# Fitting a nanobody to a helix and strand of a dodecin domain

A helix lying beside a β-strand poses two chemical problems for a binder. The strand offers backbone groups that need precisely aligned hydrogen-bond partners, while the helix offers polar and nonpolar side chains that need a complementary surface. The target here, a dodecin domain-containing protein, presented both to a nanobody of 126 residues.

Target sequence: MQIKVVELIGESNDNWNDAVQQAVKQASRTIPNITGVEVYNLTAGVSAGRLTEYKANVKIAYSDETSL

Starting nanobody: QVQLVESGGGSVQAGGSLRLSCAASGNTSSILFMGWFRQAPGKEREGVAALLPSFGNTYYADSVKGRFTVSLDNAKNTVYLQMNSLKPEDTALYYCAALLLSRVFFILDEDGYNYWGQGTQVTVSA

Folding the sequences together gives this model.
């Protein structure tokens, strides 16, 4: 089994949980065998004293080799 | 502060179907993944299926693809596992689990899941 990694940025106006879910959803459109996620950066903008524009930088791990 | 309660287990003959339910309560908005795991006697607990609650994307172990379907009823905060074409090797104690945001996690690996139900038994006879 060969593990491969792709990097994505997920974005949300609501929270980091949703930002990560957006990234995984995006990856799932093209990668059928996603196995793991590393969340290596969580950022947000600040506007009028509030956190906005949540972003999650993730590495998506997947299996390149089909088991059977 | 998430509580999970499974139900729907039972006995069925090979080829039959069962639907498991997992009712979630507490701080459910913090859940990143809902997962189903199972443990057969003498074996390690293994991931079966998982669901991404915000979008409904699903993930399955190879051994159950095409036979099991995980789904979510948002109104009831309840995740289902529809199990069709059951085989004797599907006999196990089935657990519902919730994964909260963490730095590294694997979708079907129990180590990342923070909250667990009590388990519901599924027995499939030949």
């Amino acid at each position: 089994m060969q593990i491969k990694v792709v990097e994505l940025i997920g974005e949300s106006n609501d929270n980091w949980n949703d930002a990560v879910q957006q990234a995984v959803k995006q990856a799932s459109r093209t990668i059928p065998n996603i196995t793991g996620v590393e969340v290596y950066n969580l950022t947000a903008g600040v506007s009028a004293g509030r956190l906005t524009e949540y972003k999650a930088n993730v590495k998506i791990a997947y299996s390149d080799e089909t088991s059977l | 502060q998430v509580q999970l309660v499974e139900s729907g287990g039972g006995s069925v003959q090979a080829g039959g179907s069962l639907r498991l339910s997992c009712a979630a309560s507490g701080n459910t908005s913090s859940i990143l993944f809902m997962g189903w795991f199972r443990q057969a006697p003498g074996k390690e607990r293994e991931g079966v299926a998982a669901l991404l609650p915000s979008f409904g994307n699903t993930y399955y172990a190879d051994s159950v693809k095409g036979r099991f379907t995980v789904s979510l009823d948002n109104a009831k905060n309840t995740v289902y596992l529809q199990m069709n074409s059951l085989k004797p090797e599907d006999t196990a104690l089935y657990y519902c689990a919730a994964l909260l945001l963490s730095r590294v996690f694997f979708i079907l690996d129990e180590d990342g899941y923070n909250y667990w139900g009590q388990g519901t038994q599924v027995t499939v006879s030949a």

All structures and binding outcomes described here were computed, and none came from an experiment. Numbering runs sequentially along each chain, without an antibody scheme.

In the starting complex, the binder's CDR3 loop ran along the target from I34 to V39, pairing backbone with backbone. CDR1 and CDR2 faced the target helix between N17 and S28. Each trial made one substitution in the running best, which was initially the starting nanobody.

## 1. F to Y at position 106

Given F to Y at position 106, the model expected diminished binding. The binder's F106, in CDR3, had rested against the target's T35 and G36, but the variant could not be placed with confidence. Glycine leaves the backbone exposed for a ring to cover, and tyrosine's added hydroxyl may have lacked room or a partner there.

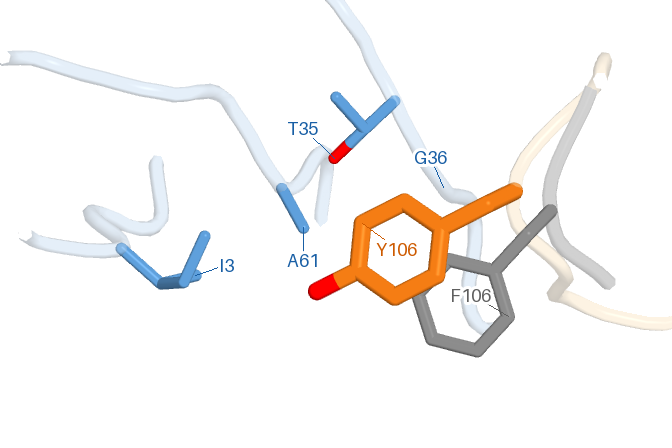
F to Y at position 106, overlaid on the earlier pose near target T35 and G36, with the old side chain gray, the new one orange and target residues blue. The close-ups each come from a single predicted structure, whose polar contacts are dashed; a bond that most other predictions lack is treated as absent in the text.

## 2. R to V at position 103

With R to V at position 103, predicted affinity decreased. This CDR3 arginine had formed a backbone-to-backbone hydrogen bond with the target's V39, and no reliable complex emerged with valine. Valine has the same backbone groups, so the cause probably lay in losing a long, positive side chain near the target's E38.

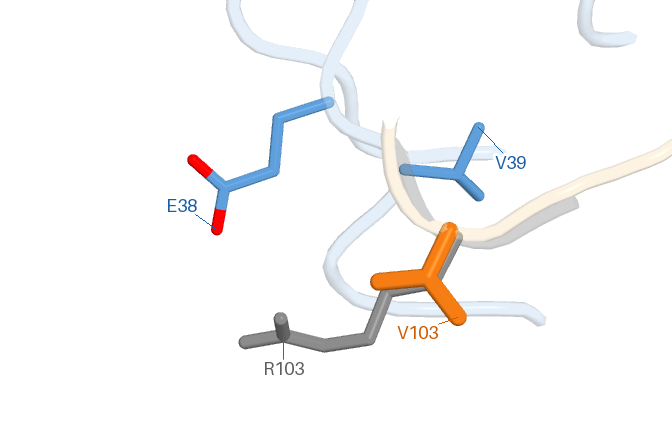
R to V at position 103, with target E38 and V39.

## 3. I to N at position 107

The variant with I to N at position 107 was predicted to bind less tightly than the running best. In CDR3, I107 had touched the target's I34 and paired with the backbone of T35. With asparagine the binding geometry was uncertain. A polar amide was plausibly a poor replacement for the hydrophobic contact between isoleucines.

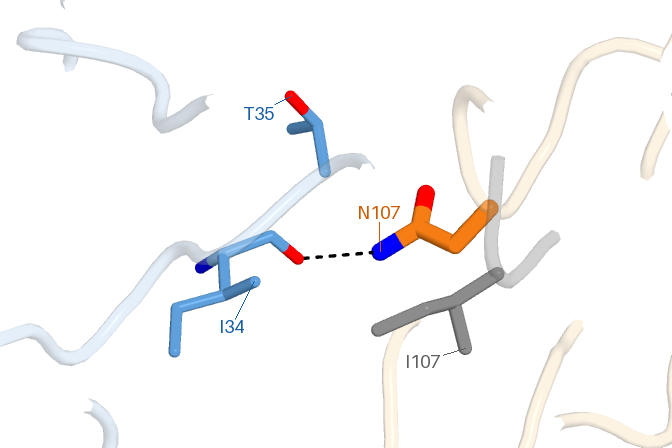
I to N at position 107, with target I34 and T35.

## 4. R to E at position 103

For R to E at position 103, the model expected weaker binding. It found no dependable arrangement to replace the one in which the binder's arginine paired with the target's V39. Glutamate might have been repelled by the target's E38, but neutral valine had also fared worse, so losing the positive charge was the simpler shared explanation.

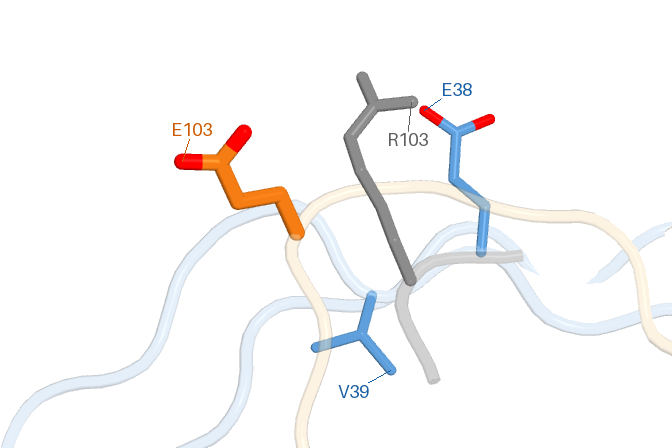
R to E at position 103, with target E38 and V39.

## 5. F to L at position 105

After F to L at position 105, computed affinity fell. The binder's F105, in CDR3, had engaged the target's V37 through both backbone hydrogen bonding and close packing. The leucine variant had no well-defined pose. Since leucine is also hydrophobic, the ring's size and flat shape probably mattered.

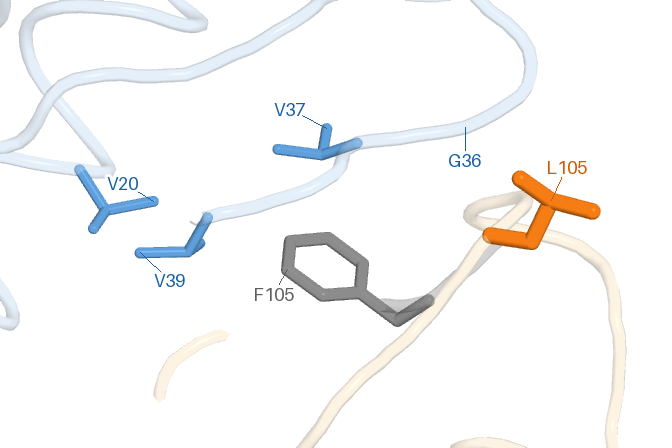
F to L at position 105, overlaid on the earlier pose with target V20, G36, V37 and V39.

## 6. F to Y at position 55

The variant with F to Y at position 55 was predicted to bind more tightly, and it became the running best. In CDR2, F55 had lain against Q21, Q22 and K25 of the target helix. Tyrosine kept those contacts and also reached the target's D18, forming a hydrogen bond. The binder's N57 newly touched the target's K25. The benefit plausibly came from keeping the ring while offering a hydroxyl to a nearby carboxylate.

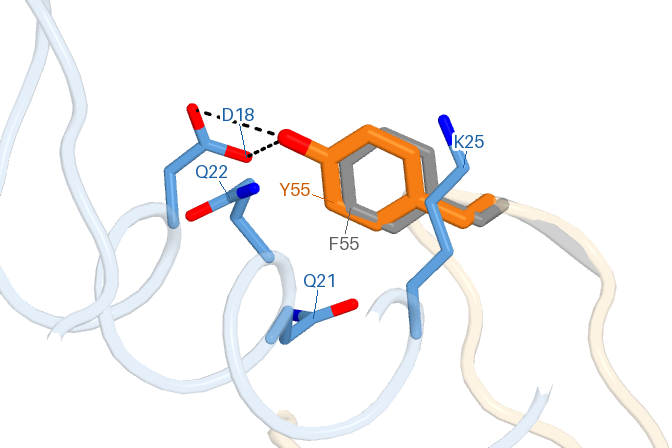
F to Y at position 55, with target D18, Q21, Q22 and K25.

## 7. Y to I at position 59

Given Y to I at position 59, the model expected greatly diminished binding relative to the design carrying Y55. The binder's Y59, in CDR2, had hydrogen-bonded to S28 on the target helix, whereas the isoleucine variant could not be positioned reliably. Isoleucine has neither tyrosine's reach nor its hydroxyl, and either loss could have contributed.

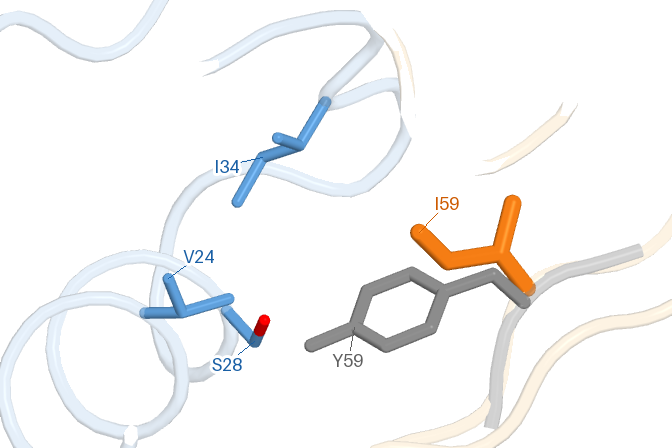
Y to I at position 59, overlaid on the earlier pose with target V24, S28 and I34.

## 8. F to P at position 106

With F to P at position 106, predicted affinity dropped sharply. The binder's ring over the target's T35 and G36 was gone, and the complex became uncertain. Like tyrosine, proline may have fitted this surface less well than phenylalanine. It also restricts the backbone, which could have disturbed the strand pairing on either side.

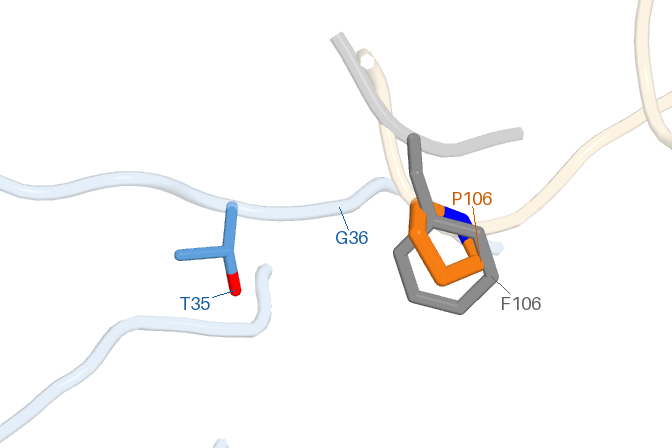
F to P at position 106, with target T35 and G36.

## 9. F to Y at position 105

The variant with F to Y at position 105 was predicted to bind far less tightly than the running best. The binder's F105 had packed and paired with the target's V37, but tyrosine yielded no trustworthy pose. Its hydroxyl may have been hard to accommodate among the target's valines. Together with leucine, this suggested a space suited to a fully nonpolar ring.

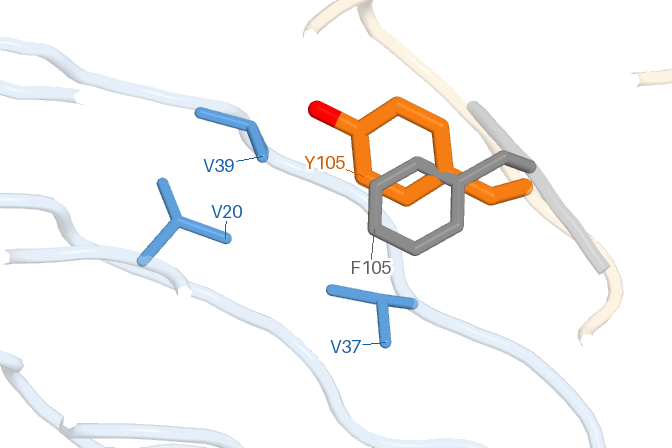
F to Y at position 105, with target V20, V37 and V39.

## 10. L to S at position 52

For L to S at position 52, the model expected much weaker binding. This CDR2 leucine had nestled against the target's Q21, V24 and K25, and with serine no convincing complex was found. Glutamine and lysine have hydrocarbon stems that can form a nonpolar patch with valine. Serine was probably too small and polar to cover it.

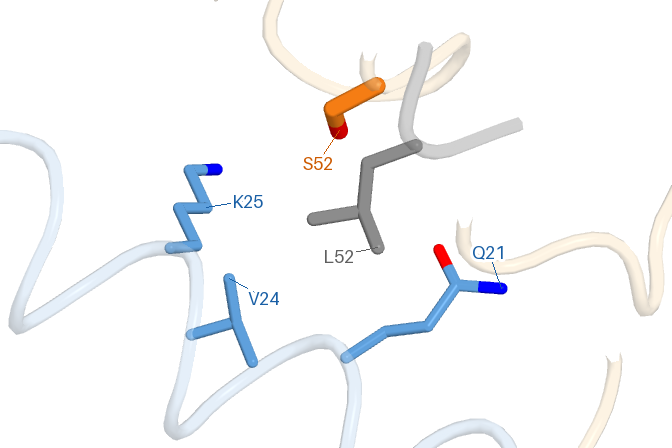
L to S at position 52, with target Q21, V24 and K25.

## 11. R to K at position 103

After R to K at position 103, computed affinity stayed about the same, and arginine was retained. In the running best, the binder's R103 now formed a salt bridge with the target's E38, besides pairing with V39. Lysine lost the bridge, kept the pairing and added a side-chain hydrogen bond to the V39 backbone. Alongside valine and glutamate, this suggested that a long, positive side chain mattered more than that particular bridge.

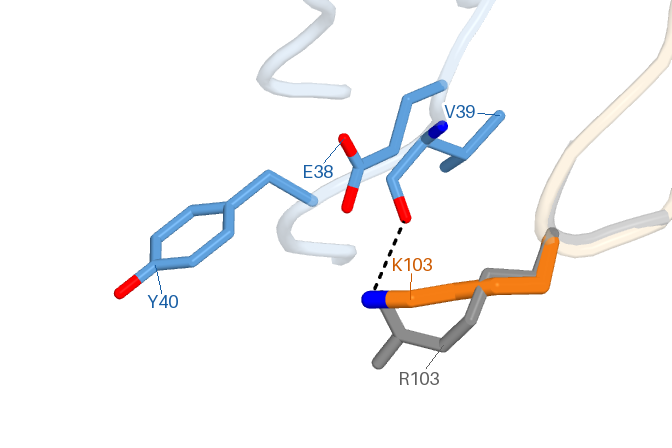
R to K at position 103, with target E38, V39 and Y40.

## 12. S to Y at position 29

The variant with S to Y at position 29 was predicted to bind about as tightly as the running best and was not carried forward. Serine and tyrosine at this CDR1 position both only grazed the target's N17. The larger side chain apparently found no useful surface to cover.

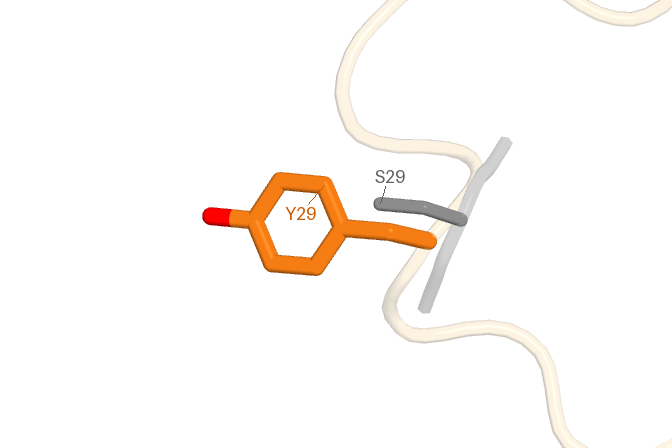
S to Y at position 29, with no target residue near enough to be drawn.

## 13. Y to P at position 59

Given Y to P at position 59, the model expected greatly reduced binding. The binder's Y59 had hydrogen-bonded to the target's S28, and the proline variant had no clear placement. Proline may have strained the backbone, but isoleucine had also caused a large predicted loss, pointing to the missing ring and hydroxyl as a common cause.

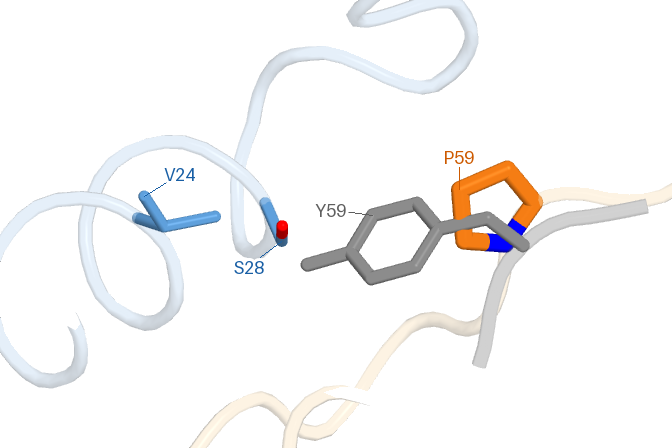
Y to P at position 59, overlaid on the earlier pose with target V24 and S28.

## 14. S to N at position 54

With S to N at position 54, predicted affinity rose greatly, and the variant became the running best, carrying N54 and Y55. In CDR2, S54 had touched the target's Q21 and hydrogen-bonded to it through both backbone and side chain. Asparagine kept the packing and backbone bond, but its side chain bonded to the target's D18 instead. The binder's P53 also came against Q21. The longer amide plausibly bridged this polar face better than serine.

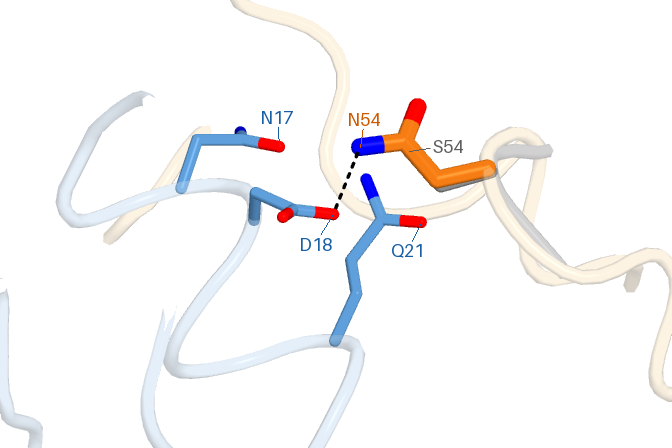
S to N at position 54, with target N17, D18 and Q21.

## 15. F to V at position 106

The variant with F to V at position 106 was predicted to bind far less tightly than the running best. Without the binder's phenylalanine over the target's T35 and G36, the pose was again unresolved. Valine is hydrophobic and common in strands, so those properties seemed insufficient. The results with tyrosine, proline and valine were all consistent with a preference for a flat, nonpolar ring.

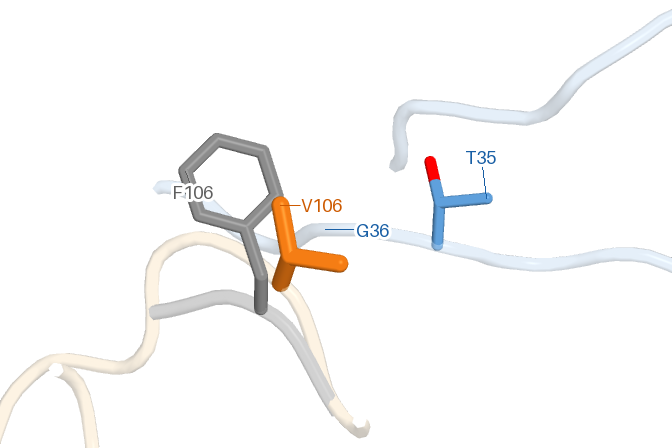
F to V at position 106, overlaid on the earlier pose with target T35 and G36.

## 16. I to D at position 31

For I to D at position 31, the model expected much poorer binding. This CDR1 isoleucine had hydrogen-bonded through its backbone to the target's N17 and Q21, and aspartate gave no dependable complex. Backbone contacts alone did not explain the loss. The new negative charge may have been repelled by the target's D18 or may have reshaped the loop.

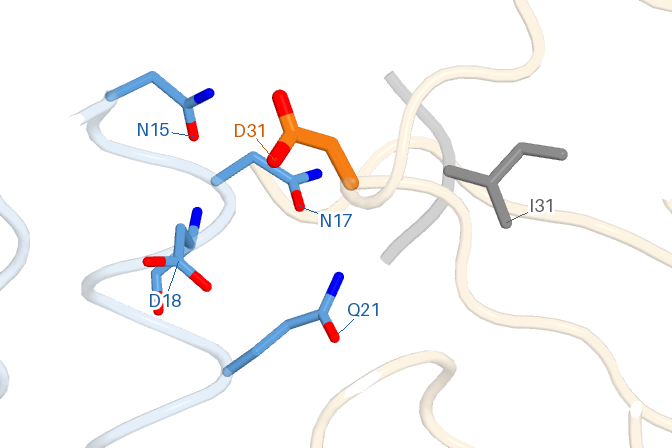
I to D at position 31, overlaid on the earlier pose with target N15, N17, D18 and Q21.

## 17. S to P at position 102

After S to P at position 102, computed affinity fell steeply. Both residues at this CDR3 position merely brushed the target's V39, so the contacts offered no explanation. Proline lacks a backbone NH and limits rotation, which may have hindered the loop just where it began pairing with the target strand.

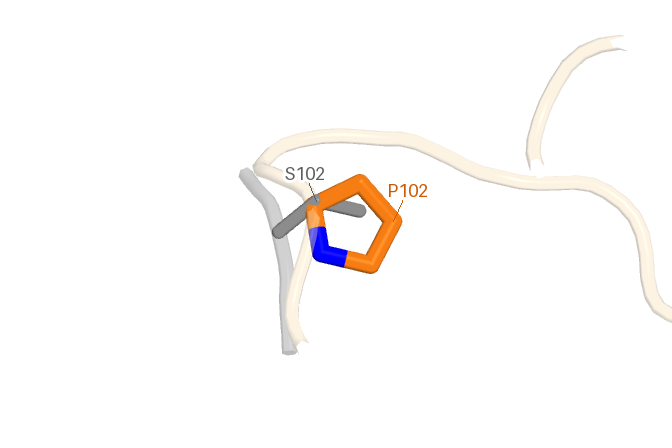
S to P at position 102, with no target residue near enough to be drawn.

## 18. P to N at position 53

The variant with P to N at position 53 was predicted to bind more tightly and became the running best, with N54 and Y55 retained. In CDR2, P53 had leaned against the target's Q21, whereas asparagine hydrogen-bonded to Q21 through its backbone.

Other contacts shifted too. The binder's L32 gained a backbone bond to target Q21, its F33 met target V24, and its Y55 bonded to target Q22. Meanwhile, the binder's I31 lost its bond to target N17, its L32 left target V20, and its N54 lost the bond to target D18. Removing proline may have let the loops settle differently, so the benefit could not be assigned to any one contact.

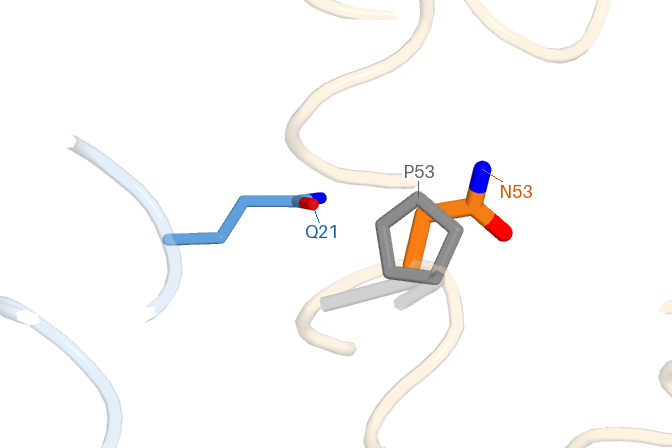
P to N at position 53, with target Q21.

## 19. E to R at position 110

Given E to R at position 110, the model expected essentially unaltered binding, and glutamate was retained. Neither residue at this CDR3 position made lasting contact with the target, which probably explained why reversing the charge mattered so little. A hydrogen bond appeared between the binder's K65 and the target's N33, without a clear predicted benefit.

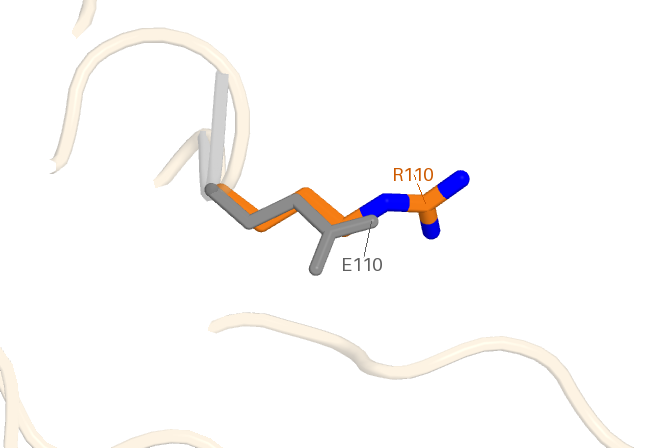
E to R at position 110, with no target residue near enough to be drawn.

## The best design and what the predictions favor

The overall best was the design from trial 18, which combined N53, N54 and Y55 in CDR2. It had a confidently modelled interface and was predicted to bind far better than the starting nanobody.

Final nanobody: QVQLVESGGGSVQAGGSLRLSCAASGNTSSILFMGWFRQAPGKEREGVAALLNNYGNTYYADSVKGRFTVSLDNAKNTVYLQMNSLKPEDTALYYCAALLLSRVFFILDEDGYNYWGQGTQVTVSA

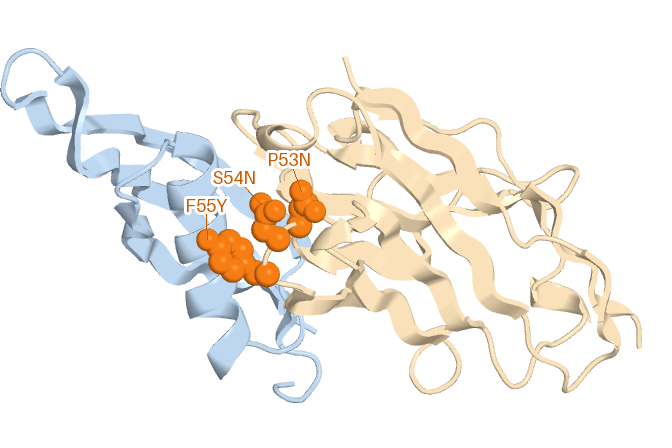
The whole final complex, with the target pale blue, the binder pale orange and side chains that differ from the start shown as orange spheres.

Along the target strand, the predictions favored preserving the backbone pairing of binder positions 103, 105 and 107 with V39, V37 and T35. They favored arginine or lysine at binder position 103, phenylalanine at 105 and 106, and hydrophobic isoleucine at 107.

On the helix, the target's Q21 was the hub, receiving hydrogen bonds from the binder's I31, L32, N53 and N54. The predictions favored asparagine at binder positions 53 and 54, and tyrosine at 55 to reach the target's D18 and Q22. They also favored keeping the binder's L52 against target V24 and K25, and its Y59 within reach of target S28. Binder positions 29 and 110 were indifferent to the substitutions tried.

The predictions argued against negative charge at binder positions 31 and 103, polar replacements at 52 and 107, and proline at 59, 102 and 106. They also discouraged giving up the aromatic rings at 59, 105 and 106. An added hydroxyl was favored at 55, where it found a polar partner, but was best avoided on the rings at 105 and 106.